# An antibody Fv against a loop-rich surface of PAI 1

The surface that the antibody covered in this study was made mostly of loops, with a few helix and strand residues among them. It offered aromatic rings to pack against, charged and polar side chains to pair with, and stretches of accessible backbone. It belonged to protease synthase and sporulation negative regulatory protein PAI 1, from Bacillota.

Target sequence: MDKVNIRECKYEDLIKVEKLQRKWANEDITYGFVPAKLSYLESKLGKYFLVAELDNNIIGFVYGTIHEAKNMSIIPNGQFYIEIDDIYILAESRKKGLGSILLDKILEVAKENGIEKSLVYSATKDMDNVIDFYKKHNYKTWYIQMFKD

The binder was an Fv, made of the variable domains of a heavy chain (HC) and a light chain (LC).

Starting design: VH: QVQLVQSGGEVKKPGASVKVSCKASGYDLDEYSISWVRQAPGQGLEWMGWILTYNGKTNYEQKFQGRVTMTTDTSTGTAYMELRSLTSDDTAVYYCARQLEQRRYVFYRDAMAVWGQGTTVTVSS VL: DIQLTQSPDSLAVSLGERATINCKSSQSLLWFPREKNLLAWYQQKPGQPPKLLIYWAYSRHSGVPDRFSGSGSGTDFTLTISSLQAEDVAVYYCQQYLSSPLTFGGGTKVDIK

Computed backbone of the complex, before any changes:
């Protein structure tokens, strides 16, 4: 059974998503990551919080927030965009295109509501792959923040 | 009804220590960072440091390094600030304050949205 | 360290008139990742803790009346009370949260003329 169901996250899914947040933190793949608590995840419920379900298990999620642009160099004042806040796929389920399916679906939902612009920020320790992932979805690099020890 | 309730005022002698408590209610303490700010009589506000309530890591203003310890007790939902080697210059009202947005990254920058009522510490010889 | 200079130190304004408070930073407060100026304004009434009014230089915190507005960018910021009310008598502080140590302006006392 290789069929993954992408659907809106429900309240009863939140405990499972919280477990994925802790697995994300334990992988140590994102600088300074703090796993979201149930109260935070609950505040994100709605049409822009999607889960990937396989055999009644949550194997990935994405959620974003709608913003109105103000004083931004890349989006005119008053236009709306979706910021992708978190996107995560269980390590054993990666490299099967599920991240792209989740991203495509949340962007499709945003477009159905008249929102065609999107931003993402990442502190990934695997930046080359994350950049390639978003470029395949027609994102452009705005800026990069780097550090030296 | 999110609020921070601080311990009562204290009178201390020079050289003593004070430990001020700050009890969070209406939310889980480990969801937001806590800053400590003090205000001497008739003076402005002075930031002392913050604590990442999620993991207990701290960042202290340089003048307090070595004299201040900020801790949390998540089982009681309480943050603490202890200031040692008190002098008369430490006479002030001490506030705890919670960040505006829920913490998602260790170096997150935020304003202080919820303030405790303040704890008056008087240091007199 | 980032220094904030408020002006004036005090002002008296007639009820219903405009009050304007300035805050100048020794460094730009623009946080490039989100293009936000990390400056807040607080109101403090006698015997009370500070109350957050404005964050990101211009965003009004929940429950703050629309007569309070913030503006400016980079190093120069302004808090405006468009129509002063009796309950607005207080000391007002700007505060930067771009870098540690977090610092406050010296305060501006607002009184009724």
């Amino acid at each position: 059974m290789d069929k993954v169901n992408i659907r809106e996250c429900k309240y009863e899914d939140l405990i499972k998503v919280e477990k994925l947040q802790r697995k994300w933190a334990n992988e140590d793949i994102t600088y300074g990551f703090v796993p979201a608590k149930l109260s935070y995840l609950e505040s994100k419920l709605g049409k822009y919080f999607l889960v990937a379900e396989l055999d009644n298990n949550i194997i990935g999620f994405v959620y974003g927030t709608i913003h109105e642009a103000k004083n931004m160099s890349i989006i005119p004042n008053g236009q709306f965009y979706i910021e992708i806040d978190d996107i995560y796929i269980l390590a054993e389920s990666r490299k099967k295109g599920l991240g792209s399916i989740l991203l495509d679906k949340i962007l499709e939902v945003a477009k159905e509501n008249g929102i065609e612009k999107s931003l993402v920020y990442s502190a990934t320790k695997d930046m080359d792959n994350v950049i390639d992932f978003y470029k395949k979805h027609n994102y452009k690099t705005w800026y990069i923040q780097m550090f030296k020890d | 009804q999110v609020q921070l309730v601080q311990s009562g005022g204290e009178v201390k002698k020079p050289g003593a220590s004070v430990k001020v408590s700050c009890k969070a209610s209406g939310y889980d303490l480990d969801e937001y960072s806590i800053s400590w700010v003090r205000q001497a009589p008739g003076q402005g506000l002075e930031w002392m440091g913050w604590i990442l309530t999620y993991n207990g890591k701290t960042n202290y203003e340089q003048k307090f390094q070595g004299r201040v310890t900020m801790t949390t007790d998540t089982s009681t939902g309480t943050a603490y600030m202890e200031l040692r080697s008190l002098t008369s210059d430490d006479t002030a009202v001490y506030y705890c304050a919670r960040q505006l947005e829920q913490r998602r990254y260790v170096f997150y920058r935020d304003a202080m949205a919820v303030w405790g009522q303040g704890t008056t510490v008087t240091v007199s010889s | 360290d980032i220094q904030l200079t408020q002006s004036p130190d005090s002002l008296a304004v007639s009820l219903g008139e405009r009050a304007t408070i300035n805050c100048k930073s020794s460094q730009s407060l623009l946080w490039f990742p989100r293009e936000k100026n990390l400056l807040a304004w607080y109101q403090q009434k006698p015997g009370q803790p500070p109350k957050l009014l404005i964050y990101w230089a211009y965003s009004r915190h929940s429950g703050v009346p629309d007569r309070f507005s913030g503006s400016g960018s980079g190093t120069d910021f302004t808090l405006t009370i468009s129509s002063l009310q009796a309950e607005d008598v207080a000391v007002y502080y700007c505060q930067q949260y771009l870098s540690s140590p977090l610092t406050f302006g010296g305060g501006t006392k607002v009184d009724i003329k």

All structures and all changes in binding were computed, and none was checked by experiment. Residues are numbered sequentially along each chain, not by an antibody convention, and binder residues carry the prefix HC or LC. Each step made one or more swaps in the baseline, the best design up to that point, and was judged against it.

## The HC CDR3 and LC CDR1 loops

Step 1 made HC Q102R + LC F32L. With these in place, the binder was predicted to bind worse than the baseline. The HC swap added a positive charge to a CDR3 already rich in arginine, and the LC swap replaced an aromatic ring in CDR1 with a smaller aliphatic group. Neither the starting design nor the variant could be placed reliably on the target, so the loss could not be traced to a contact or to either swap. Both were dropped.

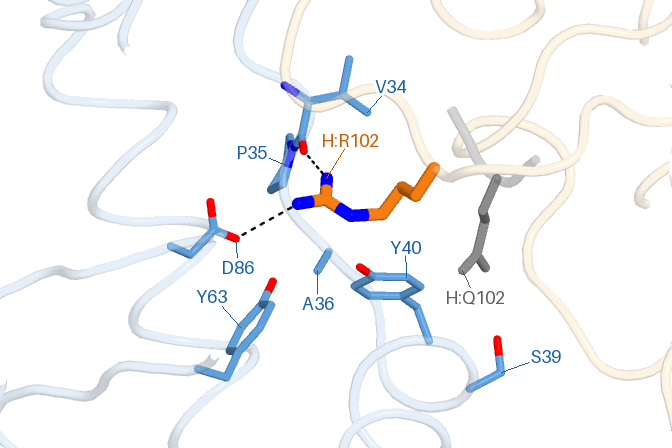
HC Q102R, with the old side chain in gray, the new one in orange, and target residues including V34, S39 and Y40 in blue. These views use one predicted model apiece and draw its polar contacts as dashes; the discussion ignores those that don't recur across predictions.

Once HC Y105L was made in step 2, the binder was expected to grip the target more loosely than the baseline did. Leucine kept hydrophobic bulk but gave up the flat ring and its hydroxyl. With the binding geometry uncertain before and after, no contact explained the result, and the tyrosine stayed.

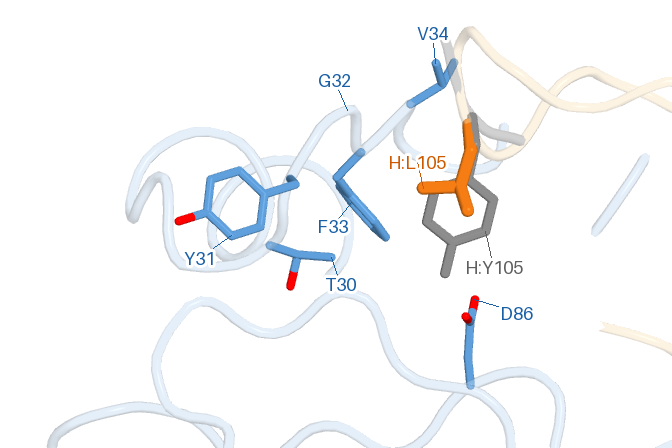
HC Y105L, shown with target residues T30 through V34 and D86.

Step 3 changed the binder by LC R34Q, and the computed consequence was impaired binding. Glutamine is polar, but shorter than arginine and uncharged. Charge or reach may therefore have mattered, although no dependable complex was available to show a partner. The swap was discarded.

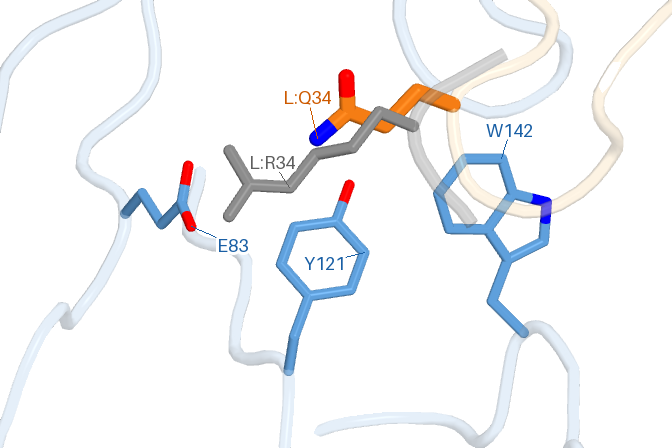
LC R34Q, shown with target residues E83, Y121 and W142.

Step 4 tried HC R104Y, which made the modelled interaction weaker relative to the baseline. A flexible, positively charged side chain had become a neutral aromatic one. The antibody's position remained unsettled, leaving the structural cause open, and the arginine was retained.

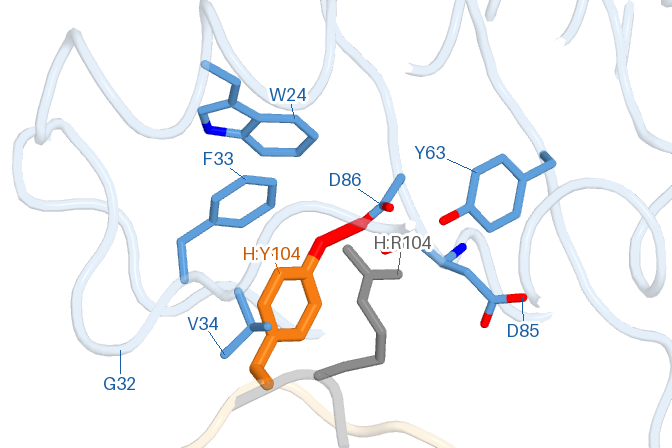
HC R104Y, shown with target residues including W24, F33, Y63 and D86.

Carrying LC R34S in step 5, the predicted complex appeared less stable than the baseline. Again there were no trustworthy contacts to compare. Two neutral polar replacements of different lengths had now fallen short, which suggested that polarity alone could not stand in for this arginine.

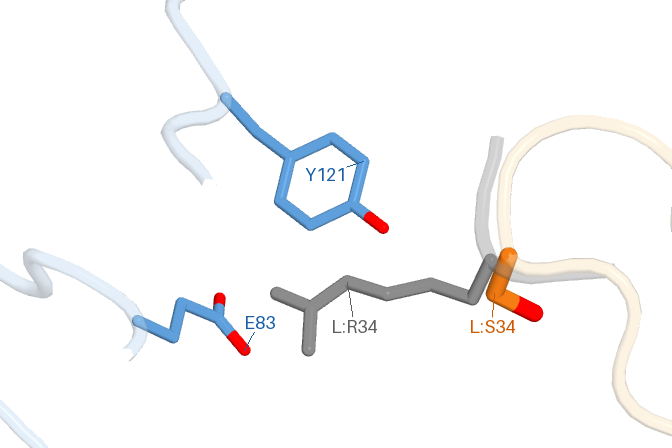
LC R34S, shown with target residues E83 and Y121.

With HC Q102W + HC V106K in place for step 6, the binder was computed to bind worse. The pair put a bulky ring and another positive charge into CDR3. Their effects could not be separated, and no convincing binding arrangement emerged to explain them. The starting design remained the baseline.

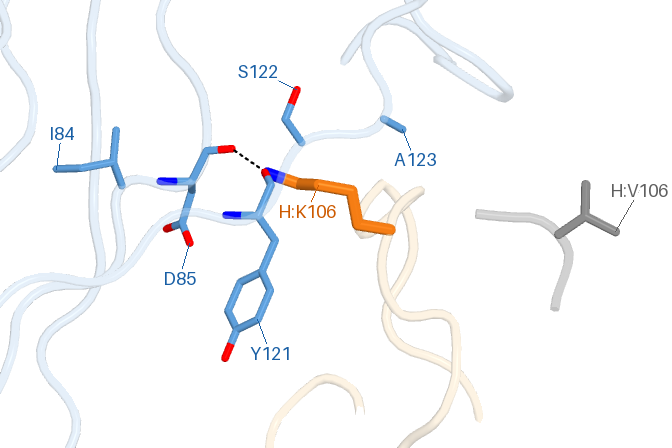
HC V106K, with the old binder laid onto the new pose and target residues including D85, Y121 and A123.

## The aromatic stretch of HC CDR3, and HC CDR1

Once HC F107W was made in step 7, the binder was predicted to grip the target more tightly than the baseline did. The phenylalanine design had lacked a well-defined position, whereas the tryptophan now lay against target Y31, G32 and A123. Glycine and alanine leave nearby backbone accessible, and the broad indole plausibly covered this patch, along with the neighboring tyrosine, more fully than a single ring could. HC F107W was carried into the new baseline.

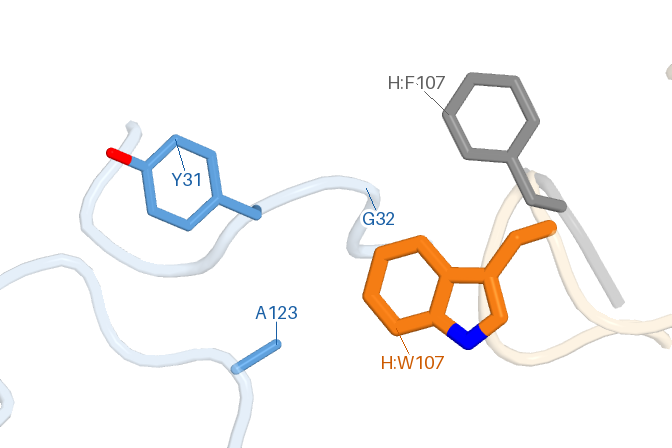
HC F107W, shown with target residues Y31, G32 and A123.

Step 8 changed the binder by HC E31D + HC Y105F, and a large predicted impairment followed. In the baseline, HC E31 of CDR1 had rested against target K37 and hydrogen-bonded to target S39, while HC Y105 had packed against target F33. The variant could no longer be placed with confidence.

Both swaps were conservative, one removing a methylene and the other a hydroxyl. The shorter aspartate may have failed to reach the serine, or the tyrosine hydroxyl may have mattered in a way its contacts did not reveal. The step could not distinguish these possibilities, and neither swap was kept.

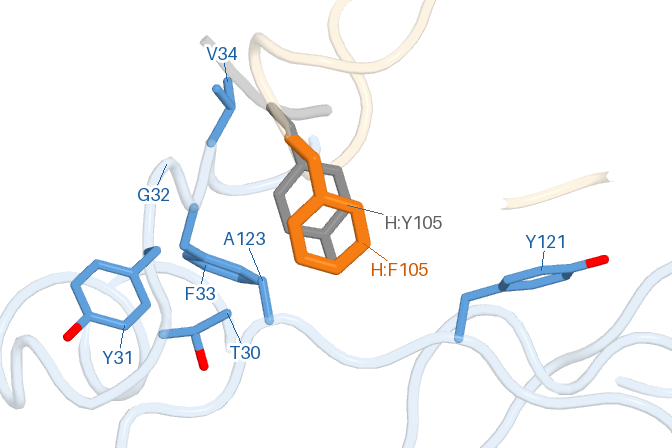
HC Y105F, shown with target residues including Y31, G32, F33 and Y121.

Step 9 introduced HC Y108D, which made the computed interaction far weaker relative to the baseline. The tyrosine had made no consistent contact with the target, yet the variant lost its defined binding position. The contacts did not explain this. An indirect effect on the loop as it then stood was possible, and the baseline was left unchanged.

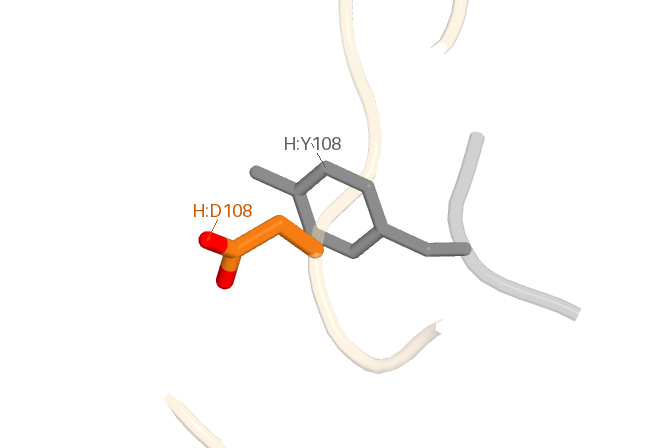
HC Y108D, with the variant laid onto the earlier design's pose and no target residue near enough to be drawn.

Carrying HC W107Y in step 10, the modelled complex appeared less stable than the baseline. The packing against target Y31, G32 and A123 gave way to an uncertain placement. Both phenylalanine and tyrosine had now fared worse than tryptophan, suggesting that this patch called for the size or shape of the fused rings as well as aromatic character. Tryptophan stayed.

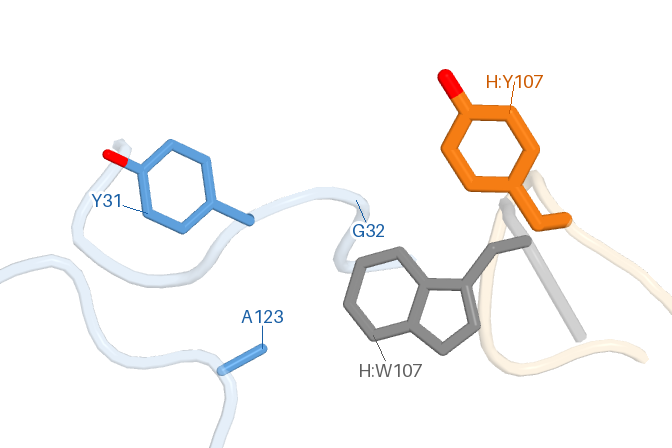
HC W107Y, shown with target residues Y31, G32 and A123.

## The middle of HC CDR3 and the rest of the contact surface

With HC R104Y in place for step 11, this time alongside HC W107, the binder was predicted to bind far worse. The baseline now showed what the arginine did. It formed a salt bridge with target D86, hydrogen-bonded to target Q21 and Y63, and lay against target A36 and Y40. It also hydrogen-bonded to the backbone of target V34, including through its own main chain.

The tyrosine variant had no reliable placement. An acidic residue among hydrogen-bond partners suits arginine's charged guanidinium group, and a neutral phenol probably could not satisfy that environment. The swap was again discarded.

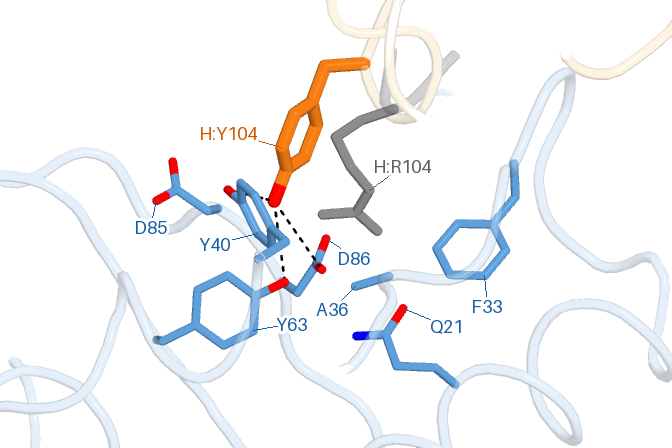
HC R104Y, shown with target residues including Q21, Y40, Y63 and D86.

Step 12 changed the binder by HC R103P, and the computed result was a large enhancement of binding. Arginine had only grazed target V34, and proline did the same. Nearby, HC Y105 lost its packing against target F33, so direct contacts did not account for the gain.

Proline restricts backbone rotation, and it may have held the loop in a shape that presented the adjacent HC R104 well. Removing a positive charge from the loop may also have helped. HC R103P joined HC F107W in the baseline.

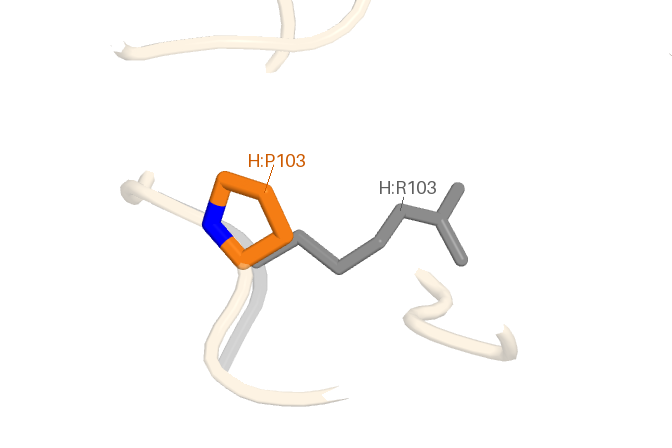
HC R103P, with no target residue close enough to be drawn.

Step 13 combined HC V106P + LC F32L, which made the predicted interaction far weaker relative to the baseline. HC V106 had packed against target G32 and shared a main-chain hydrogen bond with it. Proline kept the packing but lost the bond, as might be expected of a residue with no amide hydrogen. LC F32 had lain against target W142 and Y143, aromatic residues that leucine only brushed.

Elsewhere, HC W107 lost its contact with target G32, while HC Y105 regained target F33. Either the broken backbone pairing or the reduced aromatic packing could have been costly, and neither swap was tested alone. Both were dropped.

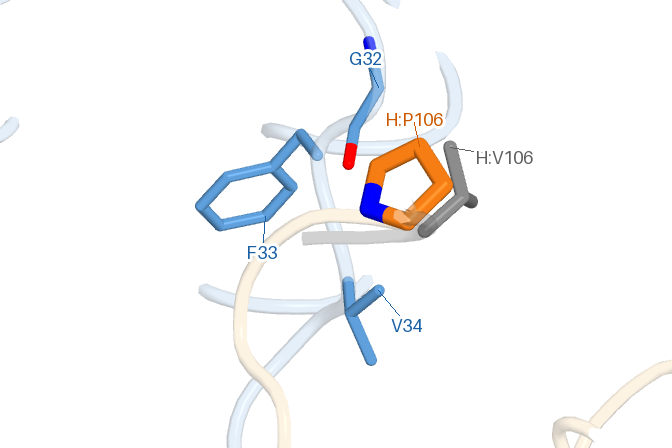
HC V106P, shown with target residues G32, F33 and V34.

Once HC R104V was made in step 14, the binder was expected to grip far more loosely than the baseline did. The arginine's network with target Q21, Y63 and D86 was replaced by an unresolved binding position. A small aliphatic residue had now fared poorly, as had a large aromatic one, supporting the inference that this site needed arginine's combination of reach, charge and hydrogen-bond donors. HC R104 was retained.

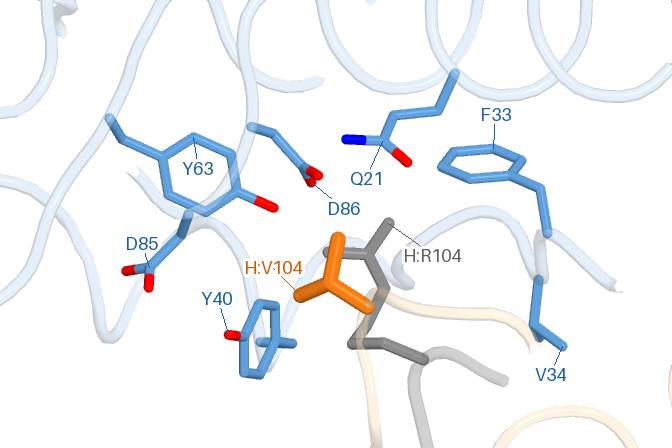
HC R104V, shown with target residues including Q21, V34, Y63 and D86.

Carrying HC V106T + HC Y108D in step 15, the computed complex appeared more stable than the baseline, and both swaps were kept. Threonine, branched like valine but bearing a hydroxyl, preserved the packing and the main-chain hydrogen bond with target G32. At HC position 108, neither tyrosine nor aspartate touched the target consistently.

These unchanged contacts left the gain unexplained, and neither swap could be credited alone. HC Y108D had been strongly unfavorable in step 9, so its effect apparently depended on its surroundings, which now included HC P103 and HC T106.

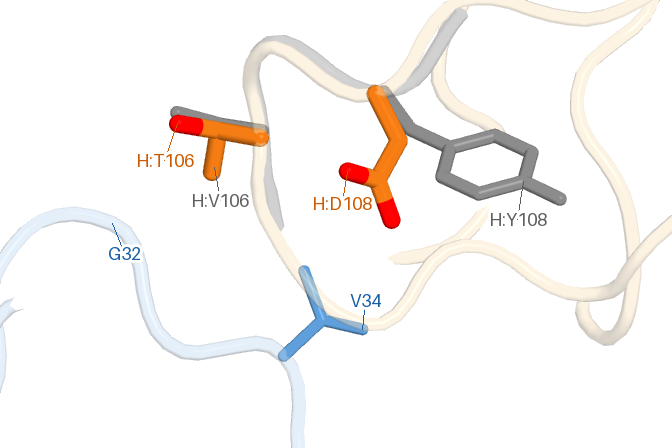
HC V106T + HC Y108D, shown with target residues G32 and V34.

## The whole interface

The best design carried HC R103P + HC V106T + HC F107W + HC Y108D, with the LC unchanged. It was predicted to bind far better than the starting design, and its interface was modelled with confidence.

Final design: VH: QVQLVQSGGEVKKPGASVKVSCKASGYDLDEYSISWVRQAPGQGLEWMGWILTYNGKTNYEQKFQGRVTMTTDTSTGTAYMELRSLTSDDTAVYYCARQLEQPRYTWDRDAMAVWGQGTTVTVSS VL: DIQLTQSPDSLAVSLGERATINCKSSQSLLWFPREKNLLAWYQQKPGQPPKLLIYWAYSRHSGVPDRFSGSGSGTDFTLTISSLQAEDVAVYYCQQYLSSPLTFGGGTKVDIK

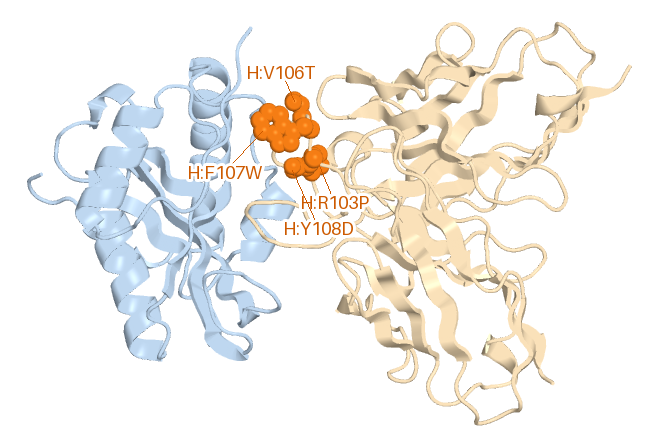
The whole final complex, with the target in pale blue, the binder in pale orange, and side chains that differ from the start as orange spheres.

Several loops supported HC CDR3 in this model. HC D30 formed a salt bridge with target K37, HC E31 joined HC Q102 in hydrogen bonding to target S39, and HC Y54 covered target V34 and P35. LC F32 and LC P33 together met the aromatic target residues Y121, W142 and Y143. LC R34 paired with target E83, a likely reason why its neutral replacements had fallen short. LC E35 hydrogen-bonded to target S73, and LC Y58 rested against target K70.

Above all, the predictions favored an HC CDR3 fitted to the target loop from Y31 to V34. They favored arginine at HC 104 to reach target D86 and its polar neighbors, tryptophan at HC 107 to cover target Y31, G32 and A123, and proline at HC 103, probably for loop shape. HC 106 was best served by a small branched residue able to pair its backbone with target G32, with threonine favored in company with aspartate at HC 108. On the LC, the favored design kept an aromatic ring at 32 and a positive charge at 34.

The predictions argued against replacing HC R104 or LC R34, shrinking HC W107, or putting leucine at HC 105. Less directly, because the evidence came from paired swaps, they disfavored proline or lysine at HC 106, larger residues at HC 102, aspartate at HC 31, phenylalanine at HC 105 and leucine at LC 32.